The target was a UTRA domain-containing protein from Geodermatophilaceae, possibly just one domain of it.

Target sequence: MEIEYLDRGARDAATPPGVRPPDWSHAEVSRLRLVVQCIRAGRIPSDVLSLRSLRLRTDPDDPGRVRTELSYDRTLTLAFKADSSPITAMLDIAPTRTDSGR

Starting nanobody, numbered sequentially along the chain: QVQLQESGGGLEQAGDSLRLSCAASGLTRRELLAGWFRQAPGKEREFVAYIEAHGGSTYYTNSVKGRFTISRDNAKNTVYLQMNSLKPEDTAVYYCARVAPDDDDDDGALRLYWGQGTQVTVSS

Computed backbone of the complex, before any changes:
């Protein structure tokens, strides 16, 4: 699938030459790149959503999105555009929530 | 716990229509995606169609676009595949699949659930 990055730092870290944002950890970048590689290898959303190692779950703030934590500070969110071929994953970054959110 | 039951398979002639149903039981949390896959004899299981629970967006493999329609009835917790203009190459076992939170996972990590399949046979 193709990826549309809604976060500049994620785009810079995941696309050549692969620049780590100064405020991101190396662990966050490594996990981001793993998720991105899985999206690129997948043809349909279920190819990615079924990968247990990614620990994707429904976003409590938006039922049209899924999320996985990059760290206790940053969370990666995904939504999928049906109107594109190949399907496009919209990738954004949000602060990690400590519970169901406020 | 979660059980998916497909129905509506059968023997059809080329050009005919058929509607598959997939009822879910034991699904205590909202699903994210529901879909259909198919497996012809001696081949790998392939994607056919899926529908998002939120917004109702649909996706189809190229070989079925314009002929097949996926839909859902939330009140019955049932997903449908309307198959029009059937071709012999549509012959397969059709499997319902759903992506939903795992009931046994405290974090609610997503899991892929499968039905047992229903046979569709299309003769020329």
């Amino acid at each position: 699938m193709e990826i549309e990055y809604l976060d500049r730092g994620a785009r810079d870290a995941a696309t050549p030459p692969g620049v780590r944002p100064p405020d991101w950890s190396h662990a966050e970048v490594s996990r981001l790149r793993l998720v991105v590689q899985c999206i690129r290898a997948g043809r349909i959303p279920s190819d990615v959503l079924s990968l247990r190692s990614l620990r994707l779950r429904t976003d409590p703030d938006d039922p049209g999105r899924v999320r996985t934590e990059l760290s206790y500070d940053r969370t990666l969110t995904l939504a999928f555009k049906a109107d594109s071929s190949p399907i496009t994953a919209m990738l954004d970054i949000a602060p990690t929530r400590t519970d169901s959110g406020r | 716990q979660v059980q998916l039951q497909e129905s509506g398979g059968g023997l059809e002639q080329a050009g005919d229509s058929l509607r598959l149903s997939c009822a879910a039981s034991g699904l205590t949390r909202r699903e994210l995606l529901a879909g259909w896959f198919r497996q012809a004899p001696g081949k790998e299981r392939e994607f056919v169609a899926y529908i998002e629970a939120h917004g109702g967006s649909t996706y189809y493999t190229n070989s079925v676009k314009g002929r097949f329609t996926i839909s859902r009835d939330n009140a019955k917790n049932t997903v449908y595949l309307q198959m029009n203009s059937l071709k012999p190459e549509d012959t397969a076992v059709y499997y319902c699949a759903r992506v939903a939170p795992d009931d046994d996972d405290d974090d609610g990590a997503l899991r892929l659930y499968w039905g047992q399949g229903t046979q569709v046979t299309v003769s020329s």

Every structure and binding effect described here was predicted by computation, and none was measured in a laboratory.

The first trial was Y50W, and in predicted binding it was neither a gain nor a loss, so the starting design remained the incumbent. The binder's Tyr50, in CDR2, had rested against the target's Ile44 and Pro45. Tryptophan instead lay against the target's Ser46 and formed a hydrogen bond with it, while the binder's Asp107 lost its hydrogen bond to Arg57. The gains and losses may simply have cancelled.

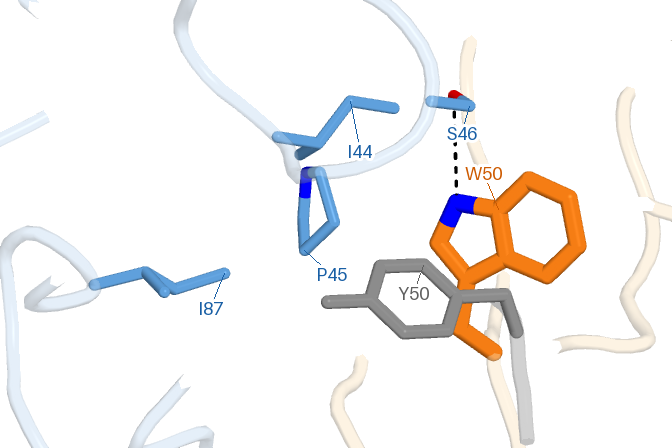
Y50W near the target's Ile44, Pro45, Ser46 and Ile87, with the old side chain in gray, the new one in orange and target residues in blue. Only one of the repeated predictions is pictured each time, with dashes for its possible hydrogen bonds; the text goes by what most predictions agree on, which may be fewer bonds.

Next came R111D, in CDR3, and the predicted verdict was a severely impaired binder. Arg111 had only grazed the target's Arg52, so you might have thought an opposite charge would be welcome there. Yet with aspartate, the nanobody could not be placed reliably on the target. So faint an original contact did not explain the result.

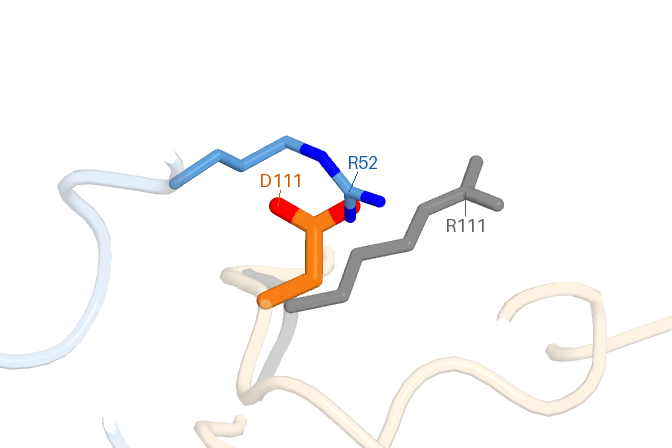
R111D beside the target's Arg52.

D107E was expected to leave binding about as it was, and it was not kept. Asp107, in CDR3, had formed a salt bridge with the target's Arg55 and a backbone hydrogen bond to Arg57. Glutamate, longer by one carbon, preserved the salt bridge but lost the hydrogen bond. That suggested the hydrogen bond was dispensable, at least with the charge pairing intact.

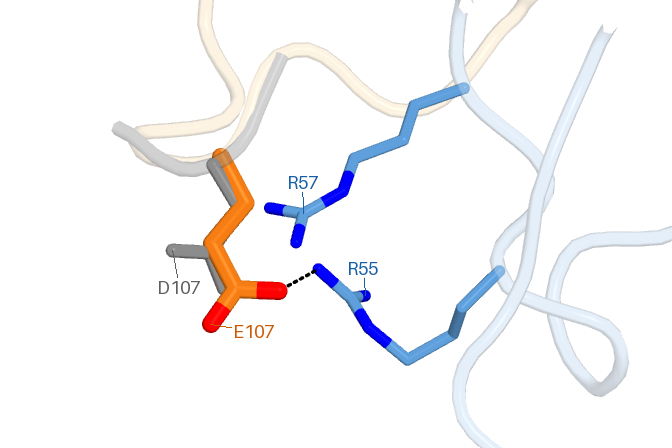
D107E with the target's Arg55 and Arg57.

The trial of L32S, in CDR1, came out as strongly detrimental to predicted binding. Leu32 had nestled against the target's Leu49, on a helix, and Val66, on a strand. With serine, no dependable model of the complex emerged. Serine was probably too small to fill the space beside those nonpolar side chains.

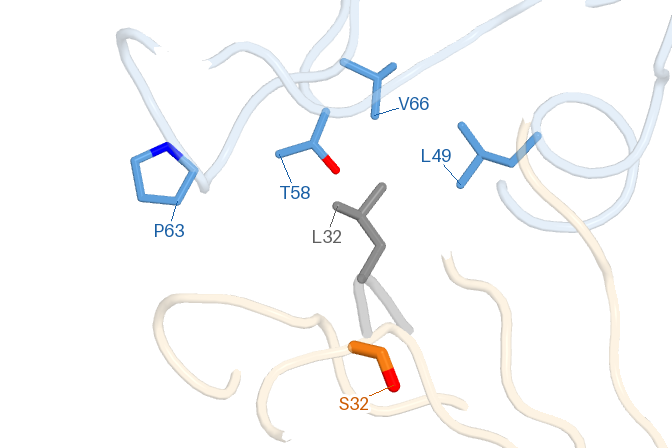
L32S laid onto the earlier design's pose, near the target's Leu49, Thr58, Pro63 and Val66.

At the same position, L32H was a large predicted improvement, and it became the incumbent. Histidine gave up leucine's contact with the target's Leu49, but it kept Val66, reached Arg65 and formed a hydrogen bond with Thr58. Its ring offers both a flat face for packing and nitrogens for hydrogen bonding. That combination plausibly suited a spot where a nonpolar valine lay near a threonine hydroxyl.

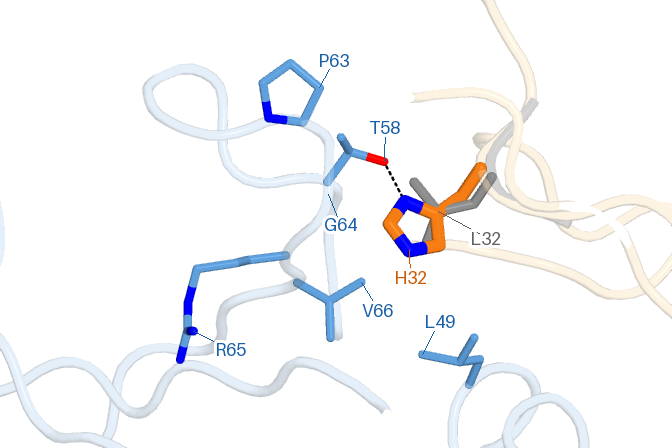
L32H among the target's Leu49, Thr58, Arg65 and Val66.

With His32 in place, the next variant was L112H, which was modelled as a badly impaired binder and dropped. Leu112, in CDR3, had leaned on Ser50 in a target helix, and with histidine there the binding arrangement became uncertain. Perhaps the rigid, polar ring fitted that surface less well than leucine. Notice that the same chemical swap had gone opposite ways at two positions.

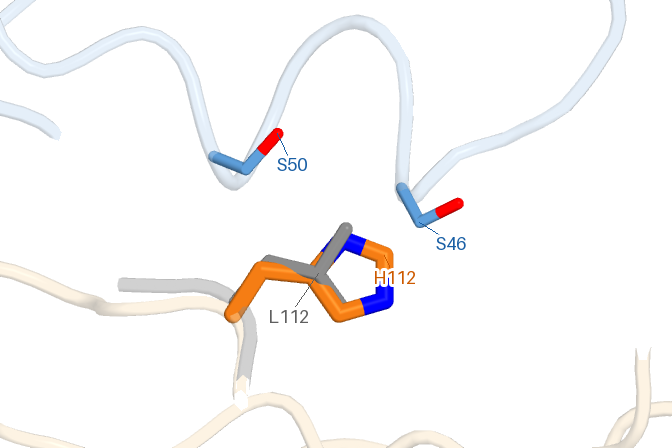
L112H near the target's Ser46 and Ser50.

L110W was expected to weaken binding sharply. Leu110, in CDR3, had lain against the target's Leu56 and Arg57, and its main chain had been hydrogen bonded to that of Leu56. The tryptophan variant had no trustworthy placement on the target. A main-chain bond requires the two chains to lie close together, so this site may have depended on leucine's particular shape, which a broad ring could not imitate.

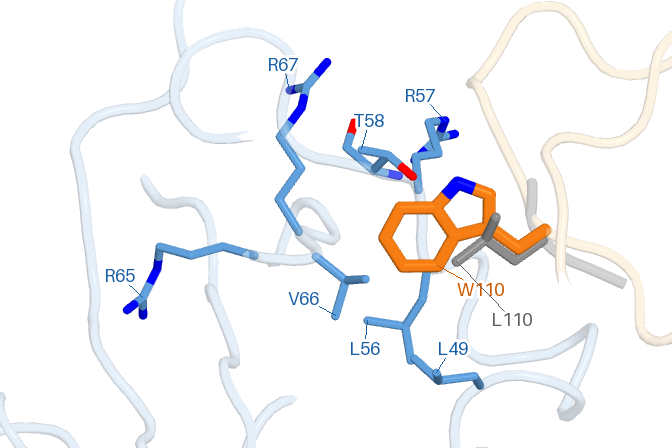
L110W laid onto the earlier design's pose, near the target's Leu49, Leu56, Arg57 and Val66.

One residue earlier, A109V was judged beneficial for predicted binding, and it joined His32 in the incumbent. Alanine had touched the target's Arg55, and valine did too, with more nonpolar surface to offer the arginine's hydrocarbon stem. Elsewhere in CDR3, the binder's Asp105 gained a salt bridge with the target's Arg52. The benefit could have come from closer packing, from a branched residue steadying the loop, or from both.

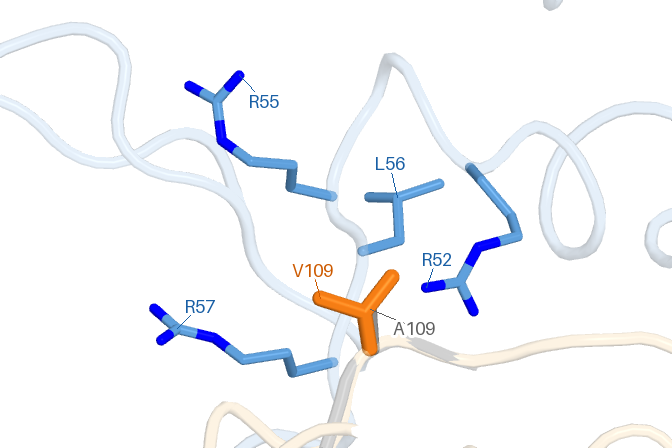
A109V with the target's Arg52, Arg55, Leu56 and Arg57.

Back in CDR1, H32N was a long step backward from the incumbent in predicted binding. Histidine had held its hydrogen bond to the target's Thr58 and its contact with Val66, whereas asparagine kept no lasting contact with the target. The binder's Asp102 also lost a salt bridge with the target's Arg52, and the binder's Arg111 came up against that same arginine, positive against positive. Taken with serine, this suggested that polarity alone was insufficient at position 32, and that reach and bulk mattered too.

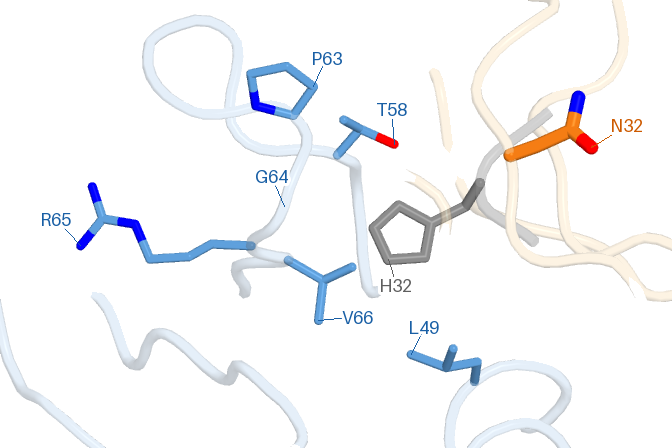
H32N near the target's Leu49, Thr58, Arg65 and Val66.

For H54I, in CDR2, the prediction was a heavily impaired binder. His54 had sat against Pro63 and Gly64 in a target loop. Isoleucine retained the proline contact but lost the glycine. Glycine leaves its polar backbone exposed, and a branched, wholly nonpolar side chain may have been a poor partner for it.

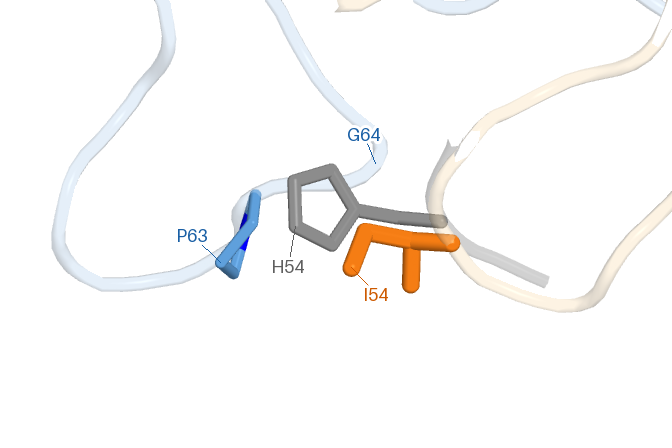
H54I beside the target's Pro63 and Gly64.

Y59N, also in CDR2, was expected to improve binding, and it was carried into the incumbent alongside His32 and Val109. Tyr59 had touched the target's Ala82 and Ile87, both in loops, while the smaller asparagine touched only Ile87. No new interaction appeared to account for the gain. The tyrosine ring might have been somewhat crowded there, but that was only a guess.

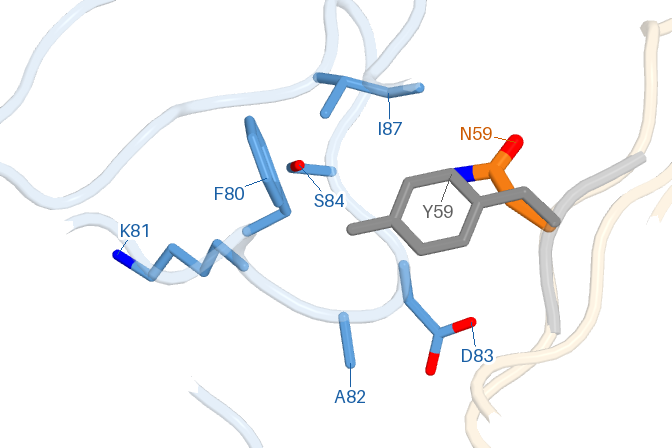
Y59N near the target's Ala82, Asp83, Ser84 and Ile87.

L110E, tested on that new incumbent, was rated highly detrimental to predicted binding. Leucine had supplied the packing against the target's Leu56 and Arg57, along with the main-chain bond, and with glutamate the complex could not be modelled convincingly. An acid might look attractive beside Arg57, but it probably put a charge where nonpolar contact was needed.

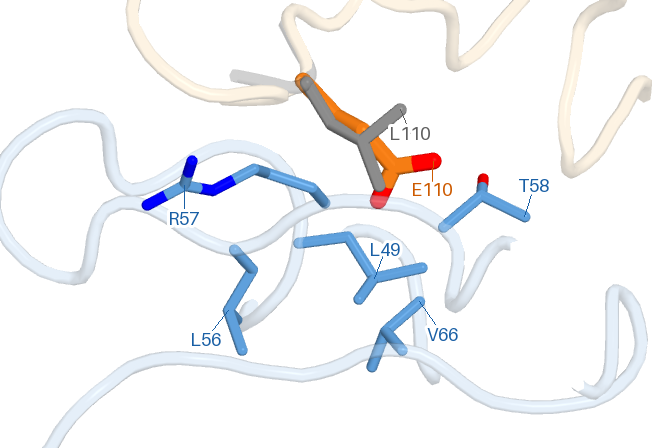
L110E laid onto the earlier design's pose, near the target's Leu56, Arg57 and Thr58.

L110R, with the opposite charge, was a major predicted setback relative to the incumbent. Once more, leucine's hold on the target's Leu56 and Arg57 gave way to an uncertain placement. Repulsion from Arg57 could have contributed, but since glutamate had also fared badly, the loss of leucine's compact nonpolar shape was the simpler reading.

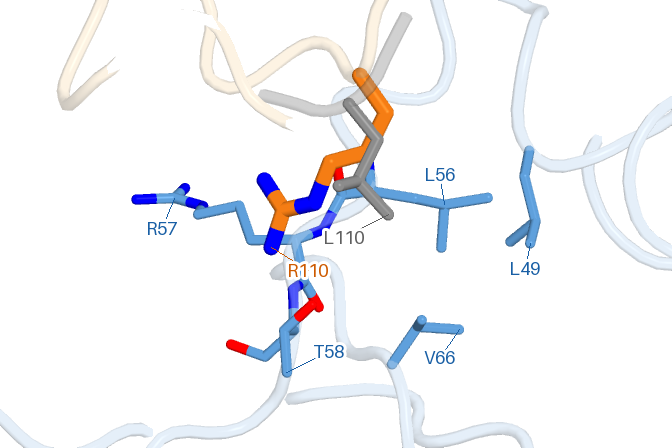
L110R laid onto the earlier design's pose, near the target's Leu56, Arg57 and Thr58.

The L110Q variant was likewise modelled as a greatly impaired binder. Glutamine is uncharged and not far from leucine in size, yet it too left no reliable arrangement against the target's Leu56 and Arg57. So charge could not be the whole story. With the aromatic, acidic, basic and neutral polar replacements all rejected, this position appeared to need both the shape and the nonpolar character of leucine.

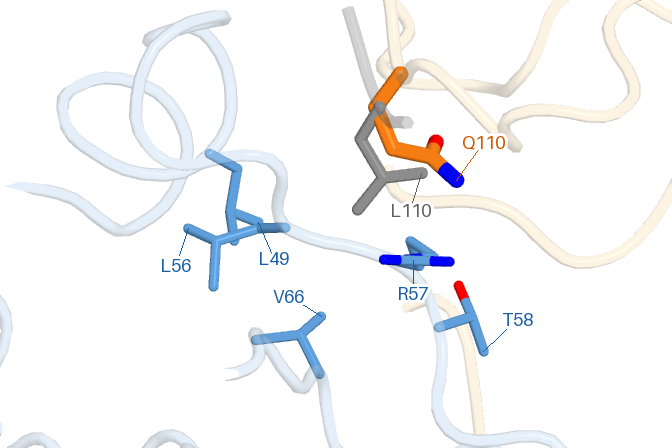
L110Q laid onto the earlier design's pose, near the target's Leu49, Leu56 and Arg57.

V109I was expected to leave binding essentially unchanged, so valine stayed. Isoleucine rested on the target's Arg55 just as valine had, although the binder's Asp102 lost its salt bridge with Arg52. Both side chains branch close to the backbone, and the extra carbon seemed to bring no net benefit.

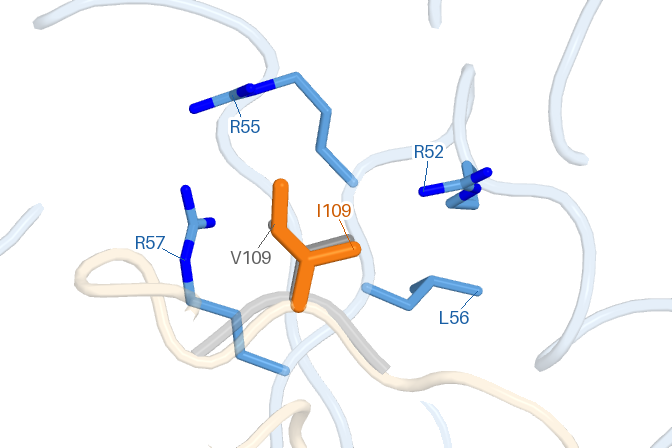
V109I with the target's Arg52, Arg55, Leu56 and Arg57.

H54S was judged inconsequential for predicted binding, and the incumbent kept its histidine. Where His54 had lain against the target's Pro63 and Gly64, serine still touched the proline and formed a hydrogen bond to the glycine's backbone. Set beside the isoleucine result, this suggested that engaging Gly64, by a ring or by a small hydroxyl, mattered more than size.

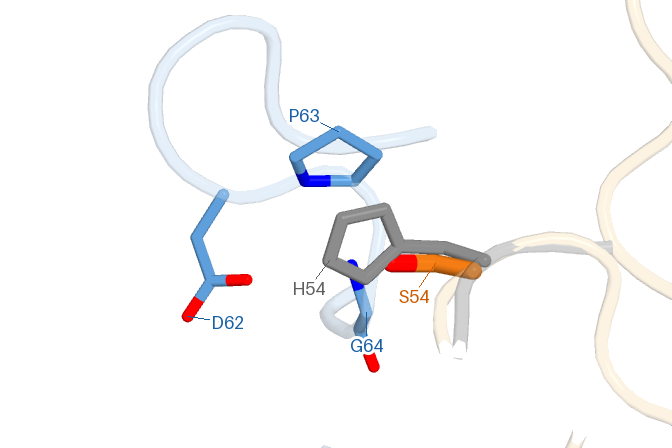
H54S with the target's Asp62, Pro63 and Gly64.

The best design overall was therefore L32H+A109V+Y59N. It was predicted to bind far better than the starting nanobody, and its interface was modelled with confidence.

Final sequence: QVQLQESGGGLEQAGDSLRLSCAASGLTRREHLAGWFRQAPGKEREFVAYIEAHGGSTNYTNSVKGRFTISRDNAKNTVYLQMNSLKPEDTAVYYCARVAPDDDDDDGVLRLYWGQGTQVTVSS

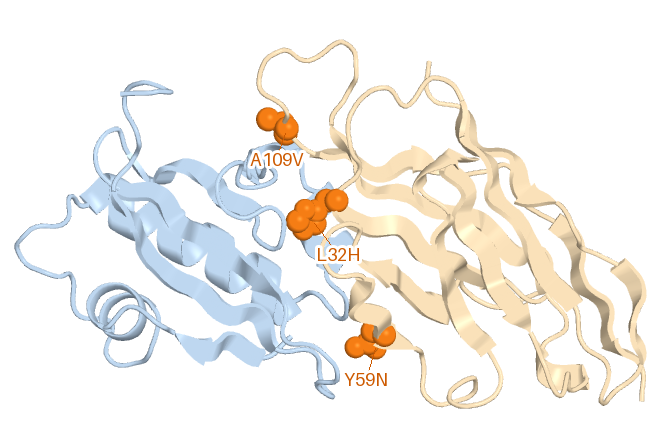
The whole final complex, with the target in pale blue, the binder in pale orange and the side chains that differ from the start as orange spheres.

So what did this target want from a binder? In CDR1, the predictions favored histidine at position 32, large enough to reach the target's Val66 and able to hydrogen bond with Thr58. In CDR3, they favored leucine at 110 against the target's Leu56 and Arg57, leucine at 112 against Ser50, and a branched nonpolar residue at 109 against Arg55. The binder's Asp102 and Asp105 paired with the target's Arg52, and either acid served at 107.

In CDR2, the predictions favored histidine or serine at 54, facing the target's Pro63 and Gly64, and asparagine over tyrosine at 59, beside Ile87. Either tyrosine or tryptophan was accepted at 50. The binder's Leu33 and Val99 met the target's Leu49, and the framework residues Phe37 and Phe47 met Ile44, although none of these was varied.

The predictions argued against small polar residues at 32, isoleucine at 54, aspartate at 111, histidine at 112, and every replacement tried at 110. Above all, the target's arginines were no general invitation to add acids, because beside Arg55 and Arg57 the predictions favored well-fitted nonpolar side chains.